# Mutating a minibinder against a DNA polymerase beta domain

The target is a DNA polymerase beta domain protein region from Fusobacteriaceae, possibly a single domain of a larger protein.

Target sequence: MTLETFKNILIAENIFEKYKIDKIGIFGSTARGEDGKDIDVLVEDTDYKKWINLKKEFEEKTNISLDIMIEKYANPIVLMRAKKEIVYVTKYS

The starting design, a 78-residue minibinder: SNLSPAQKKRIKILERKIKDFLILAEKILAQQAAGEVVSQDDLETLSKQFNSILQEEELTDATFKKVEAIFMTIMANQ

Backbone model:
């Protein structure tokens, strides 16, 4: 799944409103323009139940793996690497 | 039991993830108590294990609070 397709699905499924998400950070191979079966995302909200529900819904609908990293719990070195390639998506962009 | 085969499998996966996290966390806590340097590879693995636990649908709030407290204690000691 490409970054553009991922963004279009999030908007079409009203994910930002449904889960009260201001932005989602995309990193890894998807952010580098690759078309794969895994999407790495960085999120800020520490409500892990929100992310469990999003992961379940997205994976059931798309058969694409969604790997969610909560910023507060990220290893600082891993976070620094992710932020070098991160692309933020909002319902307006 | 009242649990489906799929749910039983998810619970076993979660229990294994928690066990692996606690084993590594106990090692790191012992190193910190001894004033020893904790490897960056172990800290990265612990963070990955914790994030993986947080994505398990069988995770309870009580279990979350327990593993979060251990993780945050380790990070504060660094």
């Amino acid at each position: 799944m490409t970054l553009e397709t991922f963004k279009n699905i999030l908007i079409a499924e009203n994910i930002f409103e449904k889960y009260k998400i201001d932005k989602i950070g995309i990193f890894g191979s998807t952010a580098r323009g690759e078309d794969g079966k895994d999407i790495d995302v960085l999120v800020e909200d520490t409500d892990y139940k929100k992310w469990i529900n999003l992961k379940k819904e997205f994976e059931e609908k798309t058969n694409i793996s969604l790997d969610i990293m909560i910023e507060k719990y990220a290893n600082p070195i891993v976070l620094m690497r992710a932020k070098k390639e991160i692309v933020y998506v909002t319902k307006y962009s | 039991s009242n649990l489906s085969p799929a749910q039983k499998k998810r619970i076993k996966i979660l229990e294994r993830k928690i066990k692996d996290f606690l084993i590594l966390a106990e090692k790191i806590l012992a190193q910190q108590a001894a004033g020893e340097v904790v490897s960056q590879d172990d800290l990265e693995t612990l963070s990955k294990q914790f994030n993986s636990i947080l994505q398990e649908e069988e995770l309870t709030d009580a279990t979350f609070k327990k593993v979060e407290a251990i993780f945050m204690t380790i990070m504060a000691n660094q």

Every structure and effect described here is a structural model's prediction, plausible but untested by experiment.

## The site

The binder meets the target with its second and third helices and the loop between them. The target offers a helix bearing Y48, K49, I52, K55 and K56, a strand with accessible backbone at I68 and I70, and a stretch of helix and loop from K72 to V78 that includes Y73.

Each round mutates the baseline, meaning the best design so far. At first, that is the starting design.

## Round 1: L54W + Q55M

On binder helix 2, L54 rests against target Y48 and Y73. Its neighbor Q55 touches target K55 and I68 and hydrogen-bonds to the I68 backbone. The double change decreases the binder's predicted affinity, so the baseline stays.

The tryptophan reaches target Y48, W51, I52, I68 and I70 but leaves Y73, while the methionine only grazes I52. Binder N51 and D61 also lose hydrogen bonds to target I70 and Y48, respectively. The added bulk may shift the binder enough to cost more than it gains.

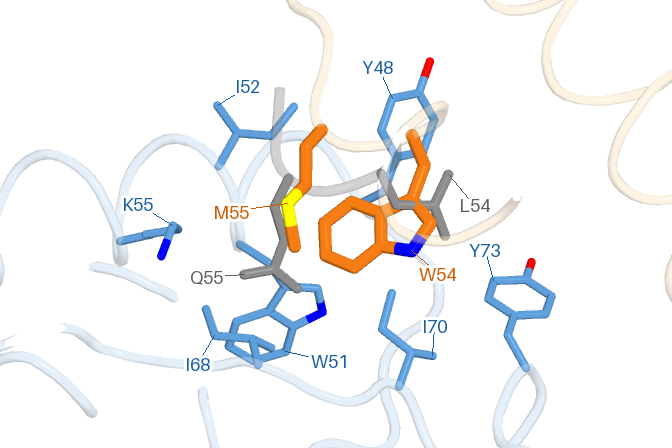
L54W + Q55M near target Y48, I52, I68 and Y73, with old side chains in gray, new ones in orange and target residues in blue. These views use one predicted model apiece and draw its polar contacts as dashes; the text counts only contacts that most of the models share.

## Round 2: F50D

Binder F50, also on helix 2, lies against target Y73. In the model, aspartate here seems to hurt binding badly, and it is dropped.

No reliable bound structure emerges. A short, charged side chain is probably a poor substitute for a ring that covers part of the target's tyrosine.

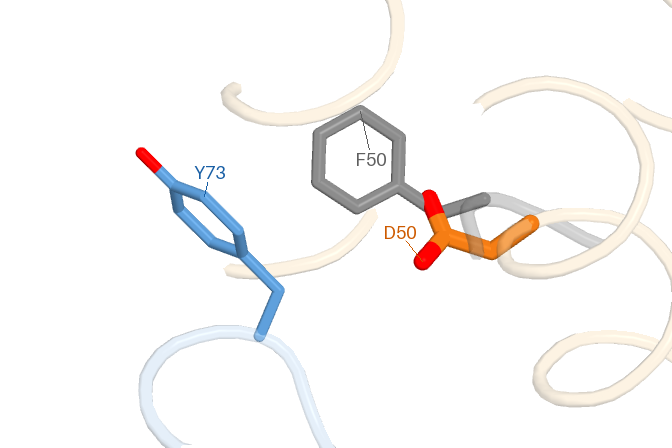
F50D beside target Y73.

## Round 3: E68V

From binder helix 3, E68 both touches target Y73 and hydrogen-bonds to it. With valine, predicted binding is far down against the baseline, which stands.

The model cannot place this variant with confidence. Valine is shorter and its side chain cannot hydrogen-bond, so losing that polar link is a likely cause.

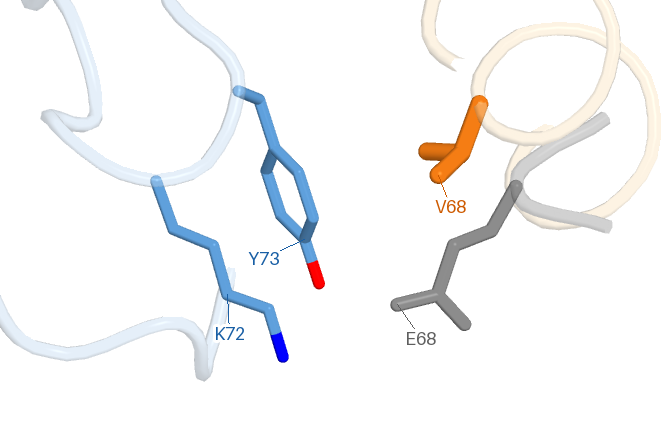
E68V beside target K72 and Y73.

## Round 4: E57I + F64L

E57, in the binder's loop, forms a salt bridge with target K56, and F64 on helix 3 leans on target Y48. Relative to the baseline, the pair is predicted to make a much poorer binder, and it is discarded.

The bound arrangement becomes uncertain. Losing either the charge pair or the aromatic contact could be responsible.

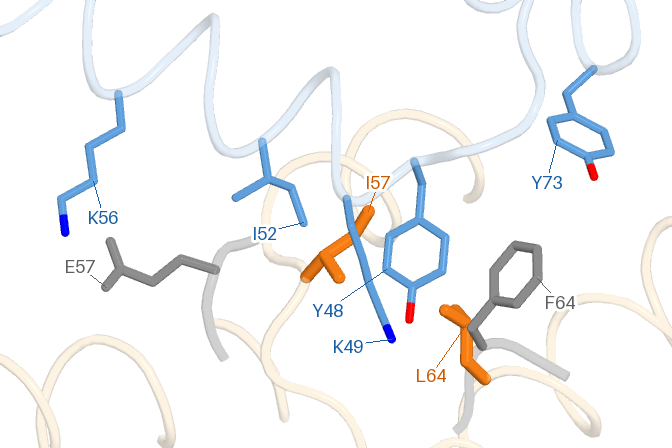
E57I + F64L laid onto the earlier design's pose, near target Y48, K56 and Y73.

## Round 5: S47Q + N51I

Both of these binder helix 2 residues hydrogen-bond to target backbone: S47 at Y73 and N75, and N51 at I70 and Y73. Predicted binding goes down sharply, and neither mutation is kept.

There is no dependable pose to inspect. Isoleucine cannot make asparagine's side-chain hydrogen bonds, and glutamine may be too large for the serine's space.

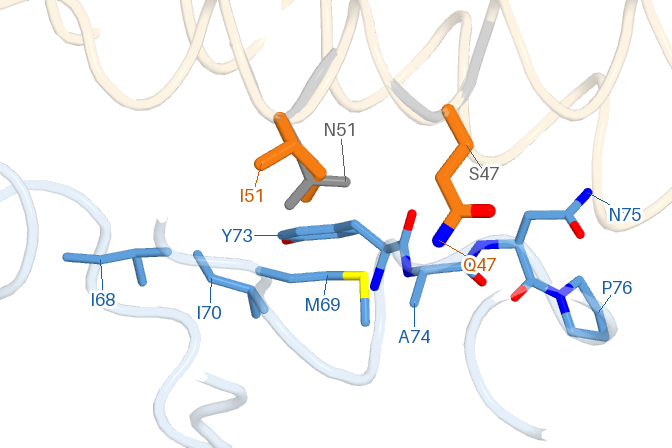
S47Q + N51I laid onto the earlier design's pose, near target I70, Y73 and N75.

## Round 6: E36K + E68K

Binder E36 sits in a loop without lasting target contact, while E68 hydrogen-bonds to target Y73. Per the model, binding moves steeply downward, leaving the baseline unchanged.

Binder K36 remains out of contact, and K68 touches target Y73 without the hydrogen bond. Binder Q55 gains a bond to target D67, but binder L54 and M72 lose their respective contacts with target Y48 and K72. Given round 3, position 68 is the likelier culprit, perhaps worsened by placing a positive charge near target K72.

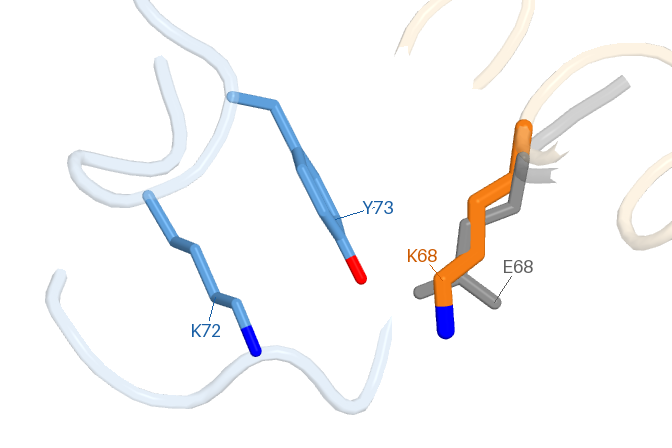
E68K beside target K72 and Y73.

## Round 7: E57L

This time binder E57, the salt-bridge partner of target K56, changes alone. Leucine greatly decreases the predicted affinity and is set aside.

The model settles on no convincing complex. The loop appears to need something glutamate offers, plausibly a negative charge within reach of the lysine.

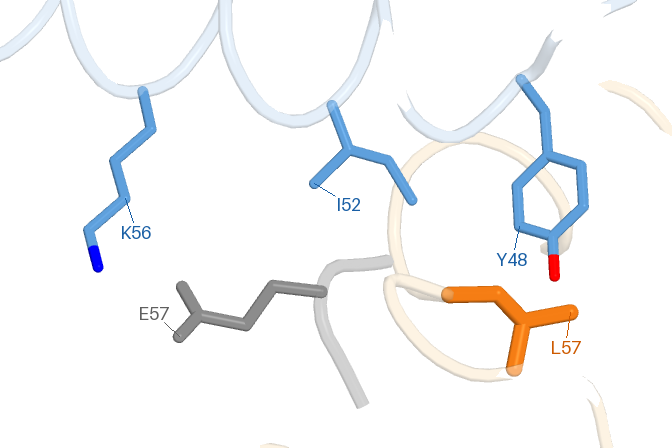
E57L laid onto the earlier design's pose, near target Y48, I52 and K56.

## Round 8: F64Y

This mutation adds a hydroxyl to binder F64, which contacts target Y48. It seems not to matter for modelled binding, so the baseline keeps phenylalanine.

The tyrosine holds the same contact and adds a hydrogen bond to target Y73. That bond may only repay the cost of taking the hydroxyl out of water.

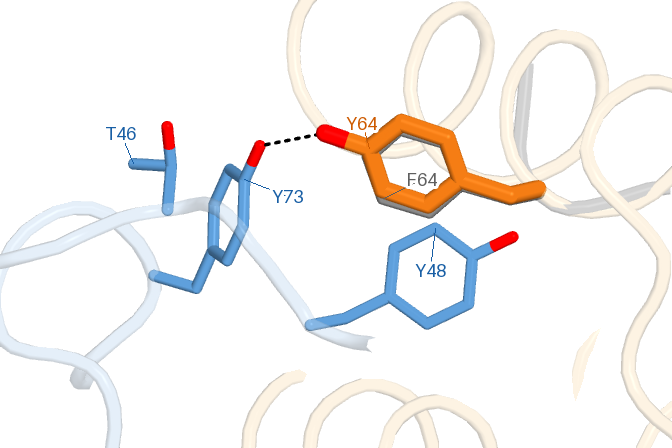
F64Y among target T46, Y48 and Y73.

## Round 9: D61K

On binder helix 3, D61 forms a salt bridge with target K49, and its backbone hydrogen-bonds to target Y48. With lysine, computed binding is far down against the baseline, and the aspartate stays.

No trustworthy pose results. Reversing the charge probably turns attraction to target K49 into repulsion.

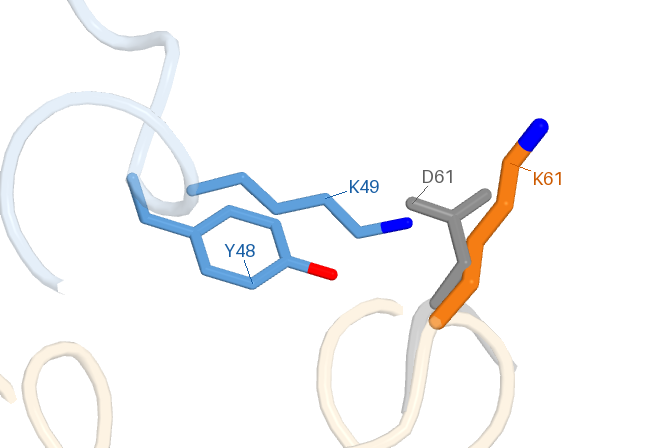
D61K beside target Y48 and K49.

## Round 10: D61Y

The same binder aspartate, partner to target Y48 and K49, now becomes a neutral aromatic. This makes a poorer binder in the prediction, and the baseline holds.

The tyrosine merely brushes those residues, and binder N51 loses its bond to the target's Y73 backbone. The milder penalty fits the idea that removing the negative charge costs less than reversing it.

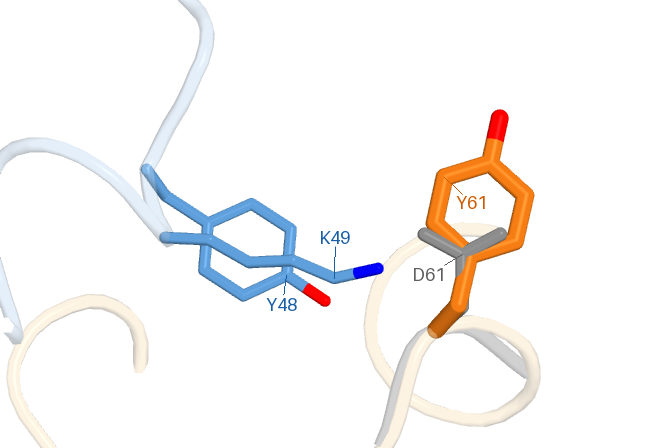
D61Y beside target Y48 and K49.

## Round 11: F71Y

Binder F71, on helix 3, sits against target Y73. With tyrosine in its place, predicted binding goes up, and F71Y joins the baseline.

The ring keeps its contact, and the new hydroxyl hydrogen-bonds to the target's Y73 backbone. Binder S47 and N51 lose their bonds to that backbone, and N51 also loses its bond to target I70. The trade may pay because the new bond comes from a ring already seated in place.

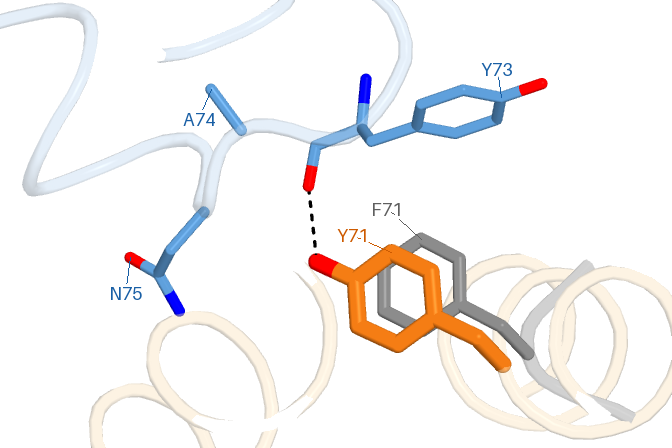
F71Y beside target Y73, A74 and N75.

## Round 12: E15R + E56Q

E15, on binder helix 1, has no consistent target contact, and E56 in the binder's loop only skims target I52. Per the model, binding moves neither clearly up nor down, so the pair is not adopted.

The new side chains are just as peripheral, which probably explains the result. Binder L54 loses contact with target Y48, at no evident net cost.

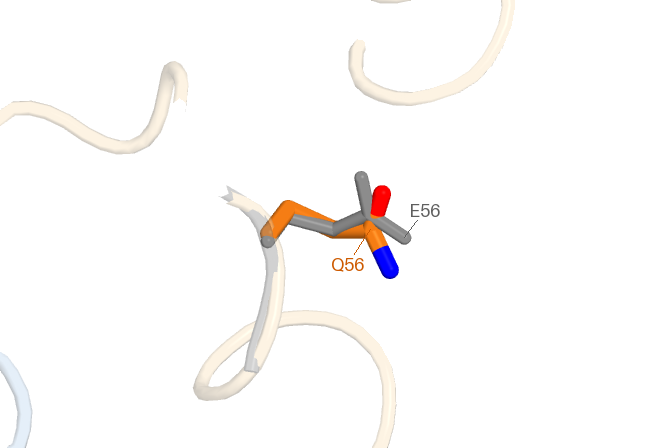
E56Q, with no target residue close enough to draw.

## Round 13: L59D + D61Q

Binder loop residue L59 nestles against target Y48. In the current baseline, binder D61 bonds to the same tyrosine through its backbone. Changing both greatly decreases predicted affinity, and neither change is carried forward.

The model finds no secure placement. A charge may be unwelcome where leucine covered the ring, and earlier replacements of D61 also fared poorly, so both mutations could contribute.

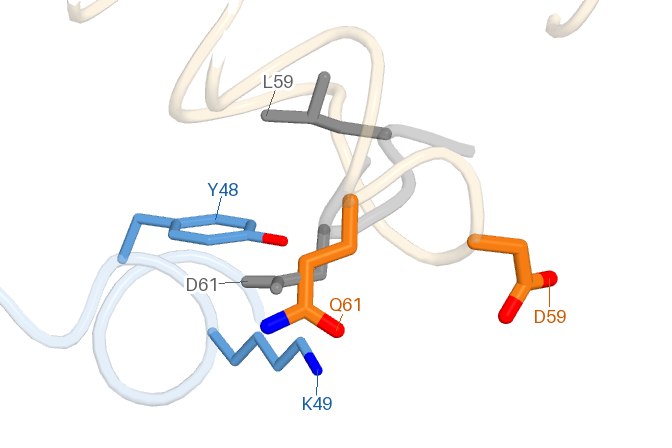
L59D + D61Q laid onto the earlier design's pose, near target Y48 and K49.

## Round 14: S47E

In this baseline, binder S47 rests against target N75. Glutamate seems to hurt predicted binding severely, so the serine remains.

The longer side chain touches both target A74 and N75, and those contacts alone do not explain the loss. One possibility is that this spot has little room for bulk or a partly buried charge.

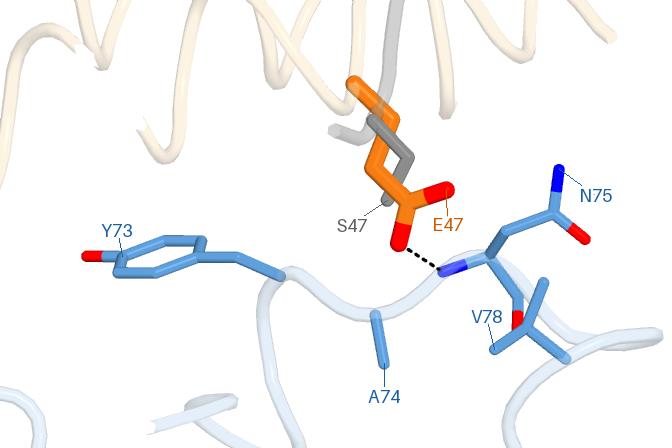
S47E near target Y73, A74, N75 and V78.

## Round 15: V67L + M75K

Both positions lie on binder helix 3, where V67 makes no stable target contact and M75 touches target P76. Computed binding is up against the baseline, and both mutations are kept alongside F71Y.

Binder L67 stays off the interface, while K75 hydrogen-bonds to the backbone of target K72 and A74. Binder S47 also regains its bond to the target's Y73 backbone. Lysine's amino group suits backbone carbonyls, making M75K the more obvious explanation, but neither mutation is tested alone.

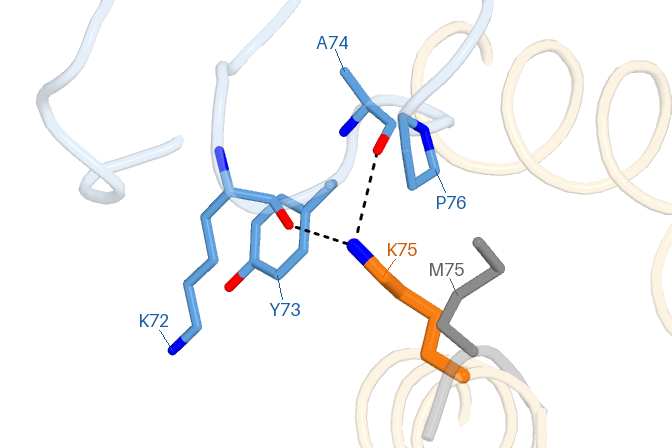
M75K near target K72, Y73, A74 and P76.

## Round 16: E57D + L59A

These mutations shorten two binder loop residues: E57, which pairs with target K56, and L59, which contacts target Y48. The result is expected to be a much poorer binder than the baseline, and it is dropped.

Its position on the target is unresolved. Aspartate keeps the charge but may lack the reach, while alanine gives up most of leucine's nonpolar surface.

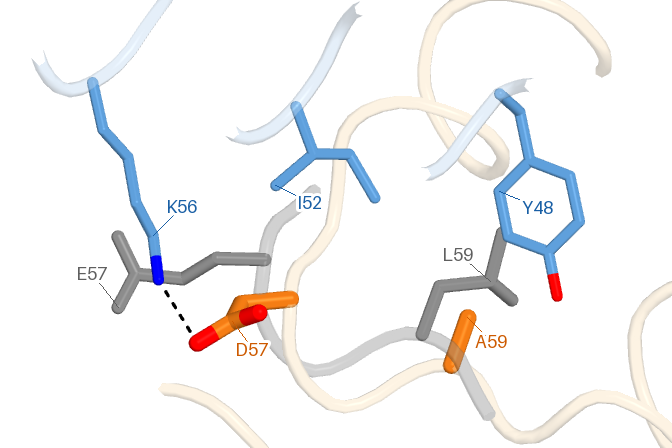
E57D + L59A near target Y48, I52 and K56.

## Round 17: S47A + N51Q

As the baseline is now modelled, binder S47 touches target N75 and bonds to the backbone of Y73 and N75. Binder N51 touches target M69 and again bonds to the backbone of I70 and Y73. With both mutated, predicted binding goes up, and the pair is kept.

The alanine retains only the contact with target N75. The glutamine lies against target M69 and Y73 and keeps the I70 backbone bond. Hydrogen bonds are lost overall, so the gain may reflect a better fit, though it cannot be assigned to either mutation.

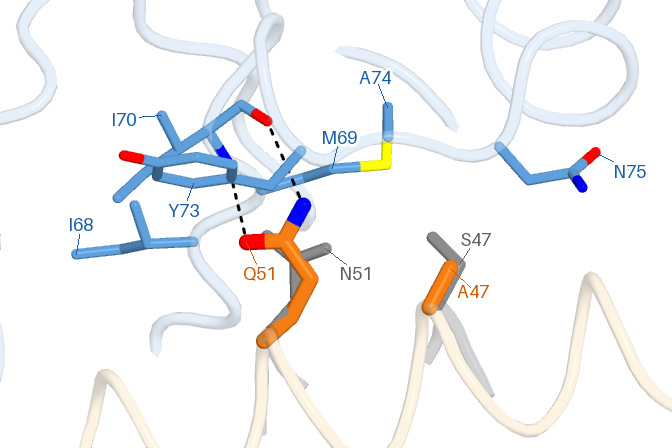
S47A + N51Q near target M69, I70, Y73 and N75.

## The final design

The best design carries S47A + N51Q + V67L + F71Y + M75K. It is predicted to bind far better than the start, with a confidently modelled interface.

Final sequence: SNLSPAQKKRIKILERKIKDFLILAEKILAQQAAGEVVSQDDLETLAKQFQSILQEEELTDATFKKLEAIYMTIKANQ

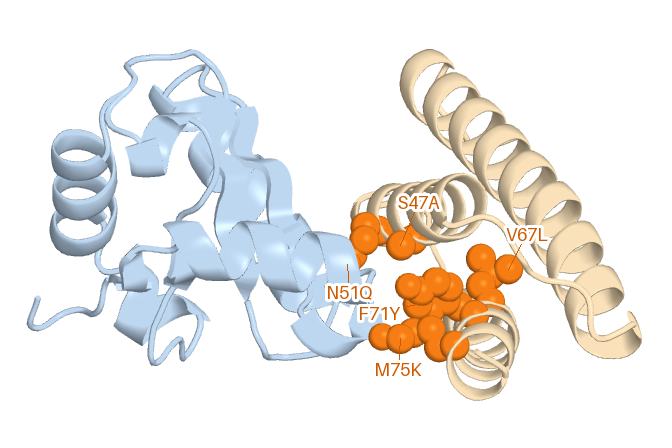
The final complex, with the target in pale blue, the binder in pale orange and side chains that differ from the start as orange spheres.

## What this target wants from a binder

The predictions favor surrounding two target tyrosines. Target Y73 is enclosed by binder F50, Q51, L54, F64, E68, Y71 and M72, while target Y48 is held by binder L54, L59, F64 and the D61 backbone. Keep binder positions 50, 54 and 59 hydrophobic. At 64, phenylalanine and tyrosine do about equally well.

They also favor hydrogen-bond donors that reach the target's backbone from I68 to A74. Binder Y71 is the clearest case because it is tested alone, while Q51, Q55 and K75 have support only from paired mutations. Nearby, binder position 47 does best with a small residue such as alanine or serine.

Near the target's lysines, the model prefers the binder's acidic E57, D61 and E68. Of these, only E68 shows a salt bridge in the final complex, with target K72, so the others may help through broader charge attraction. At the edge of the site, binder Q40 and E44 add polar links to target N75 and R81.

The changes to avoid, according to the predictions, are removing or reversing those acids, putting an acid at binder position 47 or 50, and probably shrinking or charging L59 or enlarging L54. Touching more of the target does not by itself improve predicted binding.